# Fitting an antibody to the immunity protein Tdi1

A tyrosine on a target loop sits at the heart of this binding site, with acidic side chains on one side and a hydrophobic stretch on the other. The target is a Tdi1 C-terminal domain-containing immunity protein of the type VI secretion system, from Gammaproteobacteria. The binder is an antibody Fv. All structures and binding changes here are computed, not measured.

Target: MTIIQEIKEAWGWVGIEPIEIVGENDFGNLMIEDVNGRFWRLCPEDVDCKLVANNRDELNLLSKDQEFLEDWYMQPLVENAKDHLGELGIGQKYCLAIPGVLGGVYDLSNIKVSSLIEIIRFSGYLGKQIEDLPDGTQIKLKVVD

Starting antibody: VH: DVQLKQSGPGLVQPSQSLSITCTVSGFYLTSYSIHWVRQSPGKGLEWLGVIFYLGLTNYNAAFISRLTISKDNSKSQVFFKMNSLQANDTGIYYCGRDMKYNAMDYWGQGTSVTVSS VL: DIQMTQTTSSLSASLGDRVTISCRASQDVGKTRNWYQQKPDGTVKLLIYYLTTLKSGVPSRFSGSGSGTDYSLTISNLEQEDIATYFCQQHHSFPITFGGGTKLEIK

The predicted pose of the binder on its target:
């Protein structure tokens, strides 16, 4: 399957109709253009895929916003991961083993390397599970692995 | 402009409940998680819990039996409720926006809470 | 829980000085350490996250450093507006914990 097909399969339930990836970061975040010329951010560490710009002009404004760029590049996390886990190979990204919304920390102990395709698939599966939970659901982390 | 404005009572009787509303502006609660922290002379800054932007919560174990954090995304409001207050719960209670990395980049003005005997 | 200790509760310095504020964690927490500034009016601002990264809009005279369990915040050229209480914080594991604070005063 193409990466666009993988996105549709894993995240189509949010209503995304992807046609092109227009940007990516080293943590598997994707900026995705849809069939209506709108732009979505798939954010694996936050287990989220949502509309962030309604057209190219709004995307261009976002790309100049310092708070967005700081969040998008994740530079200190990427540098720490690179120094201790090594450079990414083809099709690989860094990721949180336990996402932040499930109580995962942004510490090196919770960062691993995985394939972008696996990150897309797992984050979409997990996002679907979280959507079904009531607001205010408490997270209790248990070590099972 | 990012702002977090807090409301709620300042004087609480022992064994009563504390309720604080954090009203946010300049950002959406669907995009940012909100932490709660208190500051007291005896214990300094204590993290109480977080409501993640997707609606899940994580609480400090010391408070989990009496603390509830909830929100209304459409009203841009986060609700903090703590039951069974005692004198050692006296302090200043803050809400704060998580920028990512469990780092609070914007803080509310604080709600001063006194638990009288 | 991870304990964060700032043994210096108050520190006096002159304008233009290089000032260092120390913090110790009860265990190695890697780079998952932040610094906050609380002004006398109670307003709180994030200065540094992930050990060394300046939050956008924070002056470059602020820097973070450290290794193992010890780390510090340095102000290289103290200005009047830097008079505040400084708190360290870890986010290596929940619960999030803070240092006791170091109040910085002008001589």
């Amino acid at each position: 399957m193409t990466i666009i097909q993988e996105i549709k399969e894993a995240w189509g339930w949010v209503g995304i109709e992807p046609i092109e990836i227009v940007g990516e970061n080293d943590f598997g975040n994707l900026m995705i253009e849809d069939v209506n010329g709108r732009f979505w951010r798939l954010c694996p560490e936050d287990v989220d895929c949502k509309l962030v710009a309604n057209n190219r002009d709004e995307l261009n404004l976002l790309s100049k916003d310092q708070e967005f760029l700081e969040d998008w590049y994740m530079q200190p996390l990427v540098e720490n991961a690179k120094d201790h886990l090594g450079e990414l190979g083809i099709g690989q990204k860094y990721c949180l083993a336990i996402p932040g919304v499930l109580g995962g920390v942004y510490d090196l102990s919770n960062i691993k390397v995985s394939s972008l395709i696996e990150i897309i698939r797992f984050s979409g599966y997990l996002g679907k599970q979280i959507e079904d939970l009531p607001d205010g659901t408490q997270i209790k982390l248990k070590v099972v692995d | 402009d990012v702002q977090l404005k807090q409301s709620g009572p300042g004087l609480v009787q022992p064994s009563q409940s504390l309720s604080i509303t954090c009203t946010v502006s300049g950002f959406y609660l669907t995009s940012y998680s909100i932490h709660w922290v208190r500051q007291s002379p005896g214990k300094g800054l204590e993290w109480l819990g977080v409501i993640f932007y997707l609606g899940l919560t994580n609480y400090n174990a010391a408070f989990i039996s009496r603390l509830t954090i909830s929100k209304d995304n459409s009203k841009s409001q986060v609700f903090f409720k703590m039951n069974s207050l005692q004198a050692n719960d006296t302090g200043i209670y803050y809400c704060g926006r998580d920028m990512k990395y469990n780092a609070m980049d914007y803080w509310g003005q604080g709600t001063s809470v006194t638990v009288s005997s | 829980d991870i304990q964060m200790t700032q043994t210096t509760s108050s520190l006096s310095a002159s304008l233009g000085d290089r000032v260092t504020i120390s913090c110790r964690a009860s265990q190695d927490v890697g780079k998952t350490r932040n610094w906050y500034q609380q002004k006398p009016d109670g307003t709180v601002k994030l200065l540094i996250y992930y050990l060394t990264t300046l939050k956008s809009g924070v002056p470059s005279r602020f820097s973070g450093s450290g290794s193992g369990t010890d780390y510090s915040l340095t102000i290289s050229n103290l200005e009047q507006e830097d008079i505040a209480t400084y708190f360290c914080q870890q986010h290596h594991s929940f619960p999030i914990t803070f240092g006791g604070g170091t109040k910085l005063e002008i001589k």

Numbering is sequential along each chain rather than following an antibody scheme. Antibody positions are marked heavy-chain or light-chain, and unmarked numbered residues belong to the target.

## Trial 1

Heavy-chain Tyr101Phe + light-chain Phe94Ile is predicted to be tolerated, and the starting design stays. In CDR-H3, phenylalanine meets target Leu77 and Tyr106 just as tyrosine does, suggesting that the hydroxyl is dispensable. The CDR-L3 isoleucine loses touch with Gly103 and Val105, and light-chain hydrogen bonds to Tyr106 and Asp107 disappear, with little net effect.

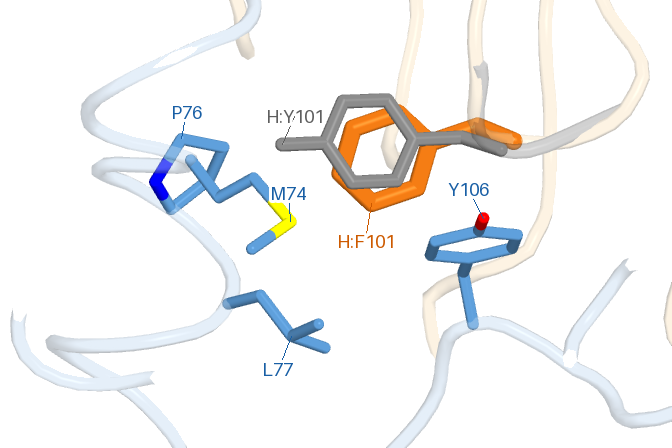
Heavy-chain Tyr101Phe near target Leu77 and Tyr106, with the old side chain gray, the new one orange and target residues blue. The close-ups each come from a single predicted structure, whose polar contacts are dashed; the text follows the consensus of the predictions, so the two can differ.

## Trial 2

Heavy-chain Leu54Lys + Asn58Leu, both in CDR-H2, is predicted to be advantageous and becomes the best design so far. The first swap replaces a leucine lying against target Val101 and Ile130 with a lysine that still touches Ile130 and forms a salt bridge with Asp48. The second turns a glancing contact with Ile139 into hydrophobic packing against Ile139 and Leu141. Either could supply the gain.

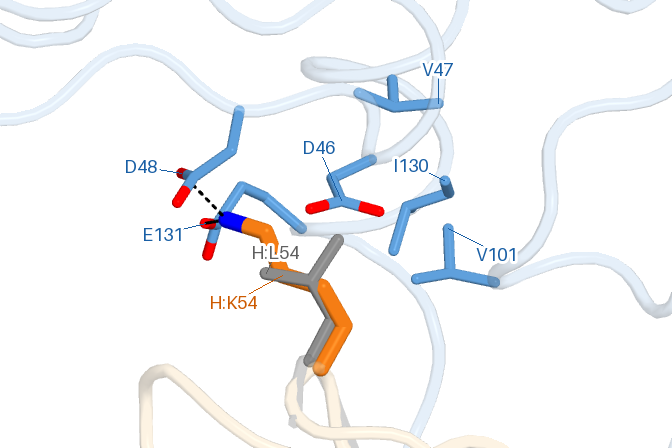
Heavy-chain Leu54Lys with target Asp48, Val101 and Ile130.

## Trial 3

Heavy-chain Ser33Asp + light-chain Phe94Tyr is computed to be favorable, and both swaps are carried forward. The contacts offer little explanation. The CDR-H1 aspartate only grazes target Val101, while the tyrosine keeps phenylalanine's partners, Gly103, Val105 and Leu141. Nearby, heavy-chain Tyr53 trades a hydrogen bond to the Asp46 backbone for bonds to the Asp46 and Asp48 side chains.

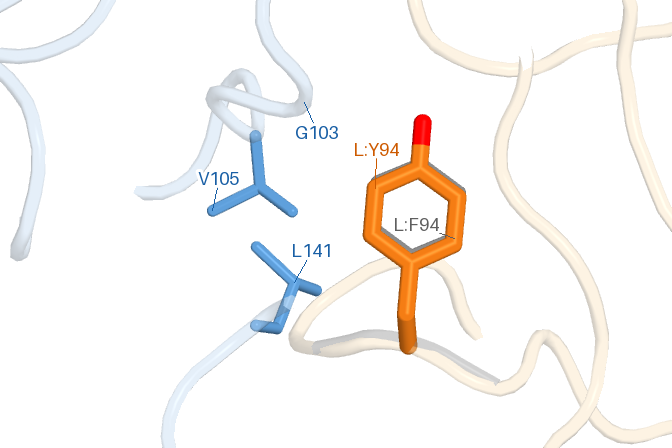
Light-chain Phe94Tyr with target Gly103, Val105 and Leu141.

## Trial 4

Heavy-chain Tyr53His + light-chain Tyr50Phe is expected to make little difference and is not kept. Histidine still hydrogen-bonds to target Asp48 and now engages the Asp46 backbone. In CDR-L2, phenylalanine gives up hydrogen bonds to Asn80 and the Tyr106 backbone but remains against Pro76, Leu77 and Asn80. The ring probably matters more than its hydroxyl.

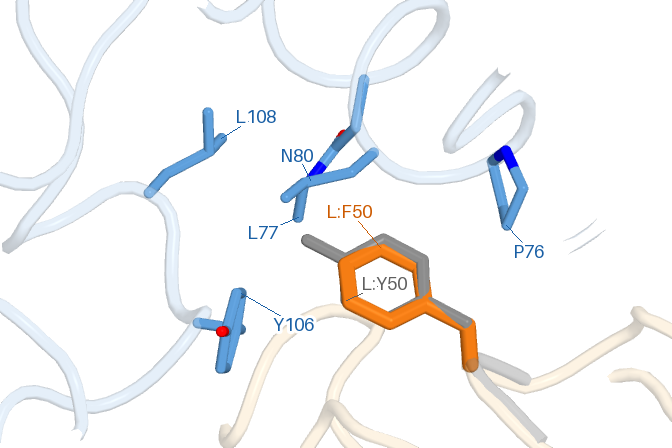
Light-chain Tyr50Phe with target Pro76, Leu77, Asn80 and Tyr106.

## Trial 5

Heavy-chain Lys54Val + light-chain Tyr49Lys is predicted to destabilize the complex and is dropped. Valine retains contact with target Val101 but loses Ile130 and the Asp48 salt bridge. In the light-chain framework, a tyrosine that lies against Glu70 and hydrogen-bonds to it gives way to a salt-bridging lysine. That new charge pair seems not to repay the losses, though neither swap can be blamed alone.

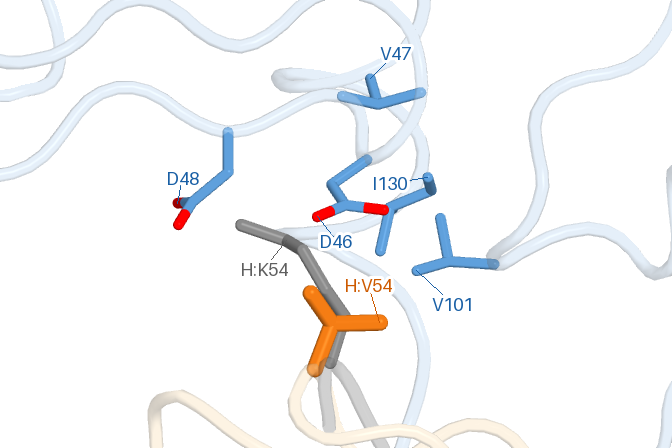
Heavy-chain Lys54Val with target Asp48, Val101 and Ile130.

## Trial 6

For heavy-chain Lys54Asn + light-chain His92Arg, the computed effect is neutral, so the best design so far stands. Asparagine gives up the salt bridge to target Asp48 and only brushes Val101, Ile130 and Asp135. The CDR-L3 arginine adds a salt bridge to Asp107, which histidine already touches, and a hydrogen bond to Ser109. Gain may offset loss, or the heavy-chain lysine may simply be replaceable.

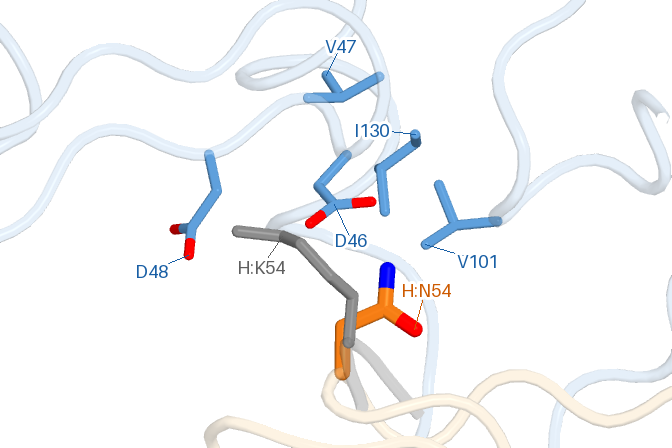
Heavy-chain Lys54Asn with target Asp48, Val101 and Ile130.

## Trial 7

Heavy-chain Leu56Ser + Tyr101Lys is predicted to be severely damaging and is discarded. Serine gains a hydrogen bond to the target's Val101 backbone but lacks leucine's reach to Leu102 and Leu133. Lysine pairs with Asp71 and touches Met74 and Leu77, but loses the tyrosine's contact with Tyr106. Both swaps put polar groups on largely hydrophobic surfaces, where new bonds may not cover the cost of shedding water.

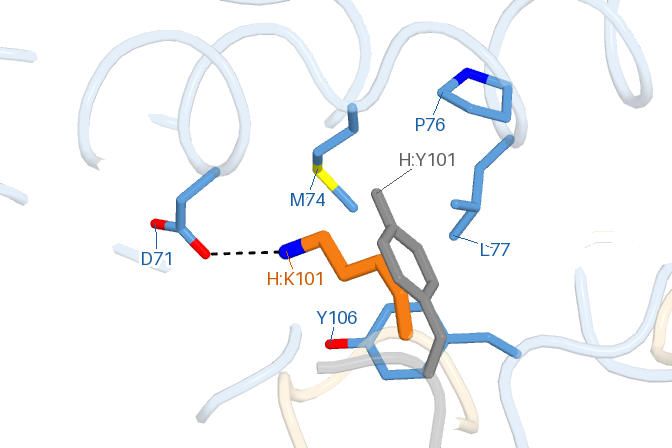
Heavy-chain Tyr101Lys with target Asp71, Met74, Leu77 and Tyr106.

## Trial 8

Heavy-chain Tyr101Phe + light-chain Thr53Ser is predicted to be tolerated, without being adopted. Phenylalanine again holds target Leu77 and Tyr106, and also reaches Met74. The CDR-L2 serine, like threonine, merely skims Pro76, so the missing methyl group has little to lose.

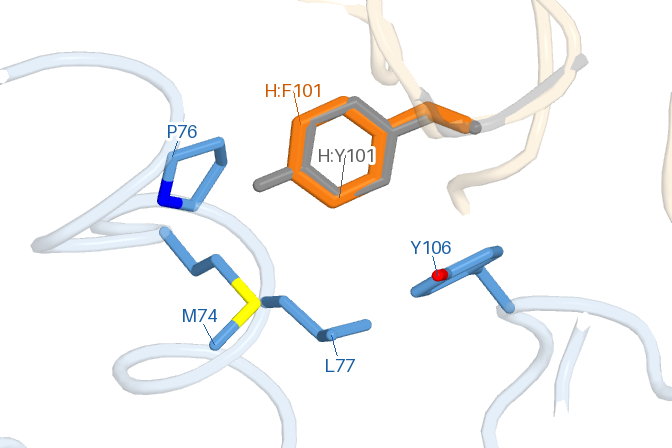
Heavy-chain Tyr101Phe with target Met74, Leu77 and Tyr106.

## Trial 9

Heavy-chain Tyr53Phe + light-chain Ser93Gln is expected neither to help nor to hurt, and is set aside. Phenylalanine preserves packing with target Asp46, Asp48 and Val101 but cannot hydrogen-bond to the aspartates, which suggests those bonds contribute little. The CDR-L3 glutamine stays as marginal to Val105 as serine is.

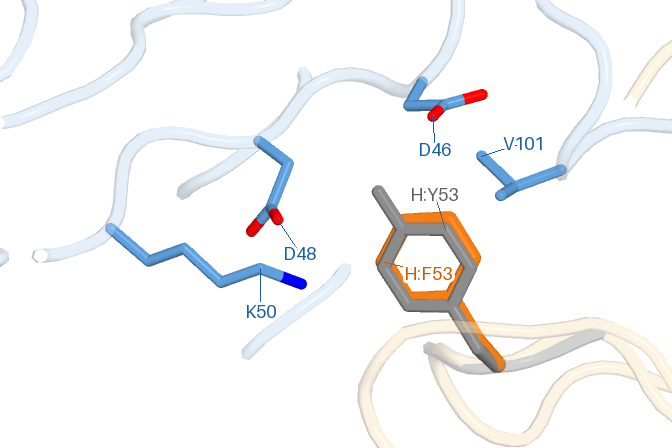
Heavy-chain Tyr53Phe with target Asp46, Asp48 and Val101.

## Trial 10

Heavy-chain Phe52Tyr + Leu56Ala is computed to be neutral and is not retained. The new tyrosine covers the same target residues as phenylalanine: Gly100, Val101, Gly103 and Ile139. Alanine keeps only Ile139, releasing Leu102, Leu133 and Thr137. Lost bulk here is thus an unlikely full explanation for trial 7, which points instead toward serine's polarity or the accompanying lysine.

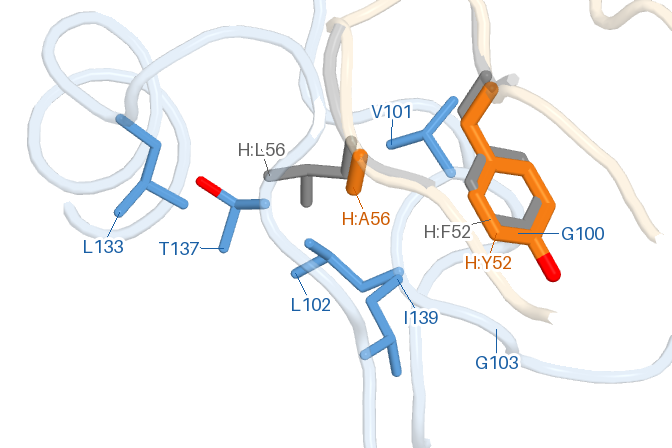
Heavy-chain Phe52Tyr + Leu56Ala with target Val101, Leu102, Leu133 and Ile139.

## Trial 11

With heavy-chain Thr30Trp + Tyr53Val, predicted binding is essentially unchanged, and neither swap is kept. In CDR-H1, tryptophan rests against target Lys50, replacing a backbone hydrogen bond, and heavy-chain Ser31 loses its own bond to that lysine. Valine touches only Asp46, giving up Asp48 and Val101. This edge of the site appears accommodating.

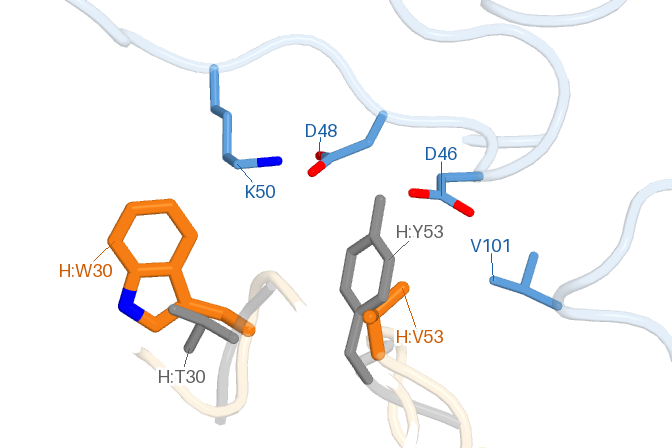
Heavy-chain Tyr53Val + Thr30Trp with target Asp46, Asp48, Lys50 and Val101.

## Trial 12

Heavy-chain Tyr53Leu + light-chain Thr32Ser is predicted to stabilize the complex and becomes the best design so far. Leucine sits against target Asp46 and Val101 without tyrosine's hydrogen bonds, and heavy-chain Lys54 gains a bond to the Val47 backbone. The smaller CDR-L1 serine keeps threonine's hydrogen bond to Asp107 with less packing. Light-chain His91 now contacts Tyr106 and takes over the bond to its backbone from light-chain Tyr50.

The new heavy-chain Lys54 bond also appears in the neutral trials 4 and 9, so the rearrangement around Tyr106 may matter more. Neither swap is tested alone.

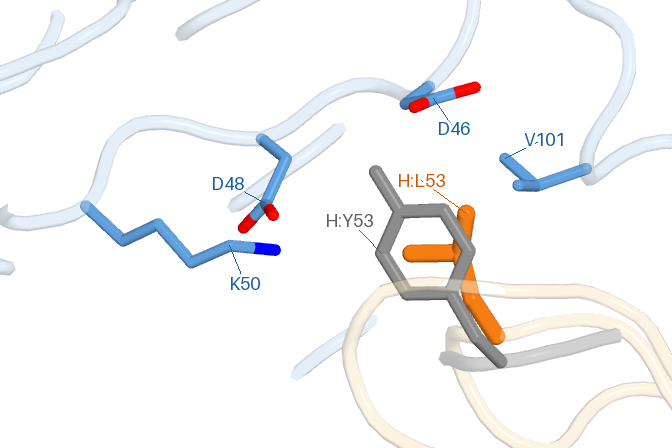
Heavy-chain Tyr53Leu with target Asp46, Asp48 and Val101.

## Trial 13

Heavy-chain Leu53Arg + Tyr101His is predicted to be tolerated but is not carried forward. Arginine keeps leucine's contacts and adds a salt bridge to target Asp46. Histidine leaves Leu77 and Tyr106 for Met74, while heavy-chain Asn102 steps in against Tyr106. That compensation may explain why losing the tyrosine's contacts costs so little here.

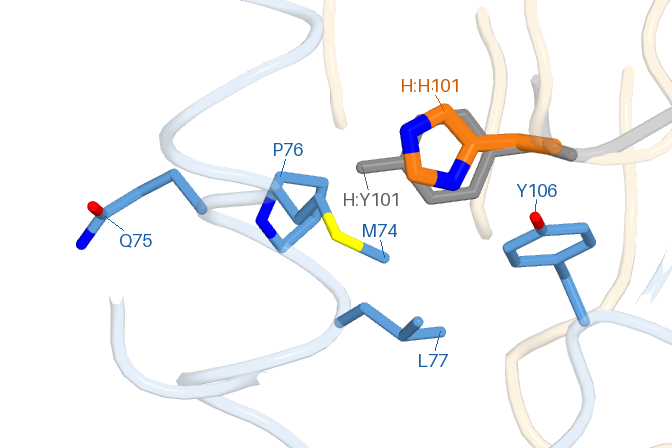
Heavy-chain Tyr101His with target Met74, Leu77 and Tyr106.

## Trial 14

Heavy-chain Tyr101Phe + light-chain Tyr50Phe leaves computed binding about level, so both tyrosines stay. The heavy-chain ring keeps target Tyr106 and exchanges Leu77 for Met74. The light-chain ring loses Asn80 but holds Pro76 and Leu77. Even together, the hydroxyls appear expendable.

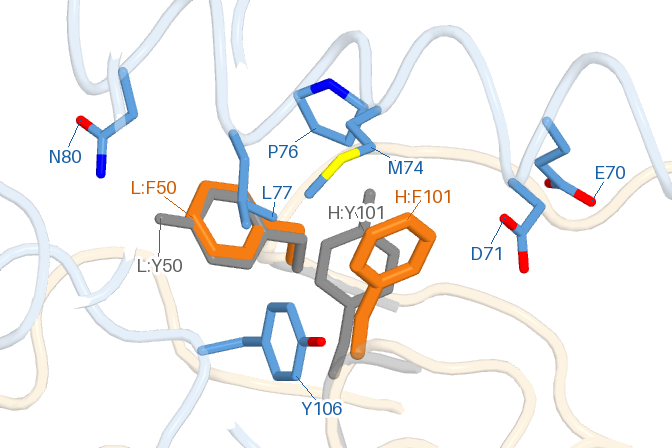
Light-chain Tyr50Phe + heavy-chain Tyr101Phe with target Met74, Pro76, Leu77, Asn80 and Tyr106.

## Trial 15

Heavy-chain Ser31Gly + light-chain Ser56Gly is expected to have no appreciable effect and is not adopted. The first swap removes a hydrogen bond to target Lys50, and the second, in CDR-L2, a faint contact with Glu70. Water can probably replace such peripheral contacts cheaply.

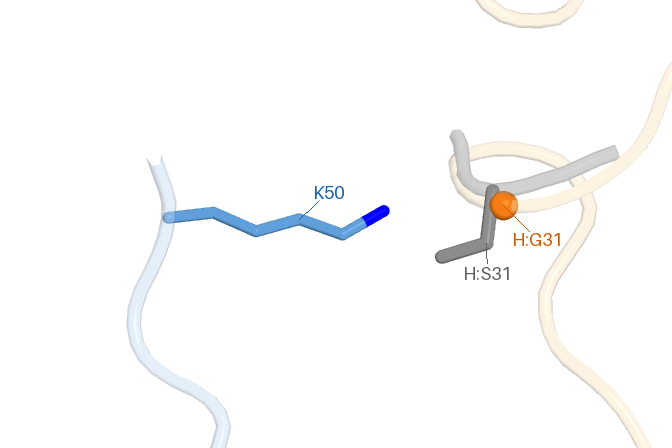
Heavy-chain Ser31Gly with target Lys50.

## Trial 16

Heavy-chain Leu58Phe + Lys100Phe is computed to be strongly unfavorable and is dropped. The variant yields no reliable bound structure, so only the old contacts can guide interpretation. The leucine lies against target Ile139. The CDR-H3 lysine, despite nearby Arg41, forms salt bridges with Glu45 and Asp71 while touching Met74 and Tyr106. Leaving those carboxylates without a positive partner is a plausible cause, although crowding at Ile139 could contribute.

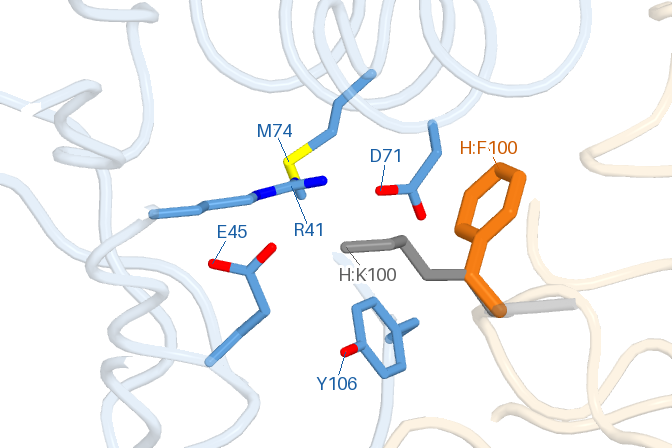
Heavy-chain Lys100Phe, laid onto the earlier design's pose, with target Arg41, Glu45, Asp71 and Tyr106.

## What the target wants from a binder

The best design overall comes from trial 12 and carries heavy-chain Ser33Asp + Tyr53Leu + Leu54Lys + Asn58Leu and light-chain Thr32Ser + Phe94Tyr. It is predicted to bind far better than the start, with a confidently modelled interface.

Final antibody: VH: DVQLKQSGPGLVQPSQSLSITCTVSGFYLTSYDIHWVRQSPGKGLEWLGVIFLKGLTLYNAAFISRLTISKDNSKSQVFFKMNSLQANDTGIYYCGRDMKYNAMDYWGQGTSVTVSS VL: DIQMTQTTSSLSASLGDRVTISCRASQDVGKSRNWYQQKPDGTVKLLIYYLTTLKSGVPSRFSGSGSGTDYSLTISNLEQEDIATYFCQQHHSYPITFGGGTKLEIK

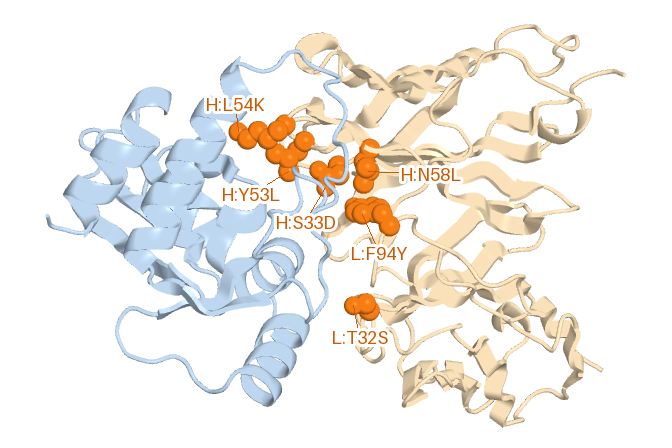
The final complex, with the target pale blue, the antibody pale orange and side chains differing from the start as orange spheres.

Around target Tyr106, the predictions favor a positive charge beside a ring: heavy-chain Lys100 between Glu45 and Asp71, and tyrosine or phenylalanine at heavy-chain 101, where histidine is also tolerated. Light-chain 50 suits an aromatic ring against Pro76 and Leu77, and light-chain Ser32 and His92 offer hydrogen bonds to Asp107.

Along the hydrophobic stretch, they favor an aromatic residue at heavy-chain 52, nonpolar residues at heavy-chain 56 and 58, and a lysine at heavy-chain 54 reaching Asp48. Heavy-chain Gly55 and Thr57 bond to the target backbone at Gly136, Thr137 and Ile139, but remain unvaried. Heavy-chain 53 is permissive, with leucine in the best combination.

The predictions argue against trading packed side chains for polar ones at heavy-chain 56 and 101 together, and against phenylalanines at heavy-chain 58 and 100 together. Heavy-chain Val54 with light-chain Lys49 is also best avoided. On this acidic target, an added salt bridge does not guarantee a predicted gain, especially when packing is given up to make it.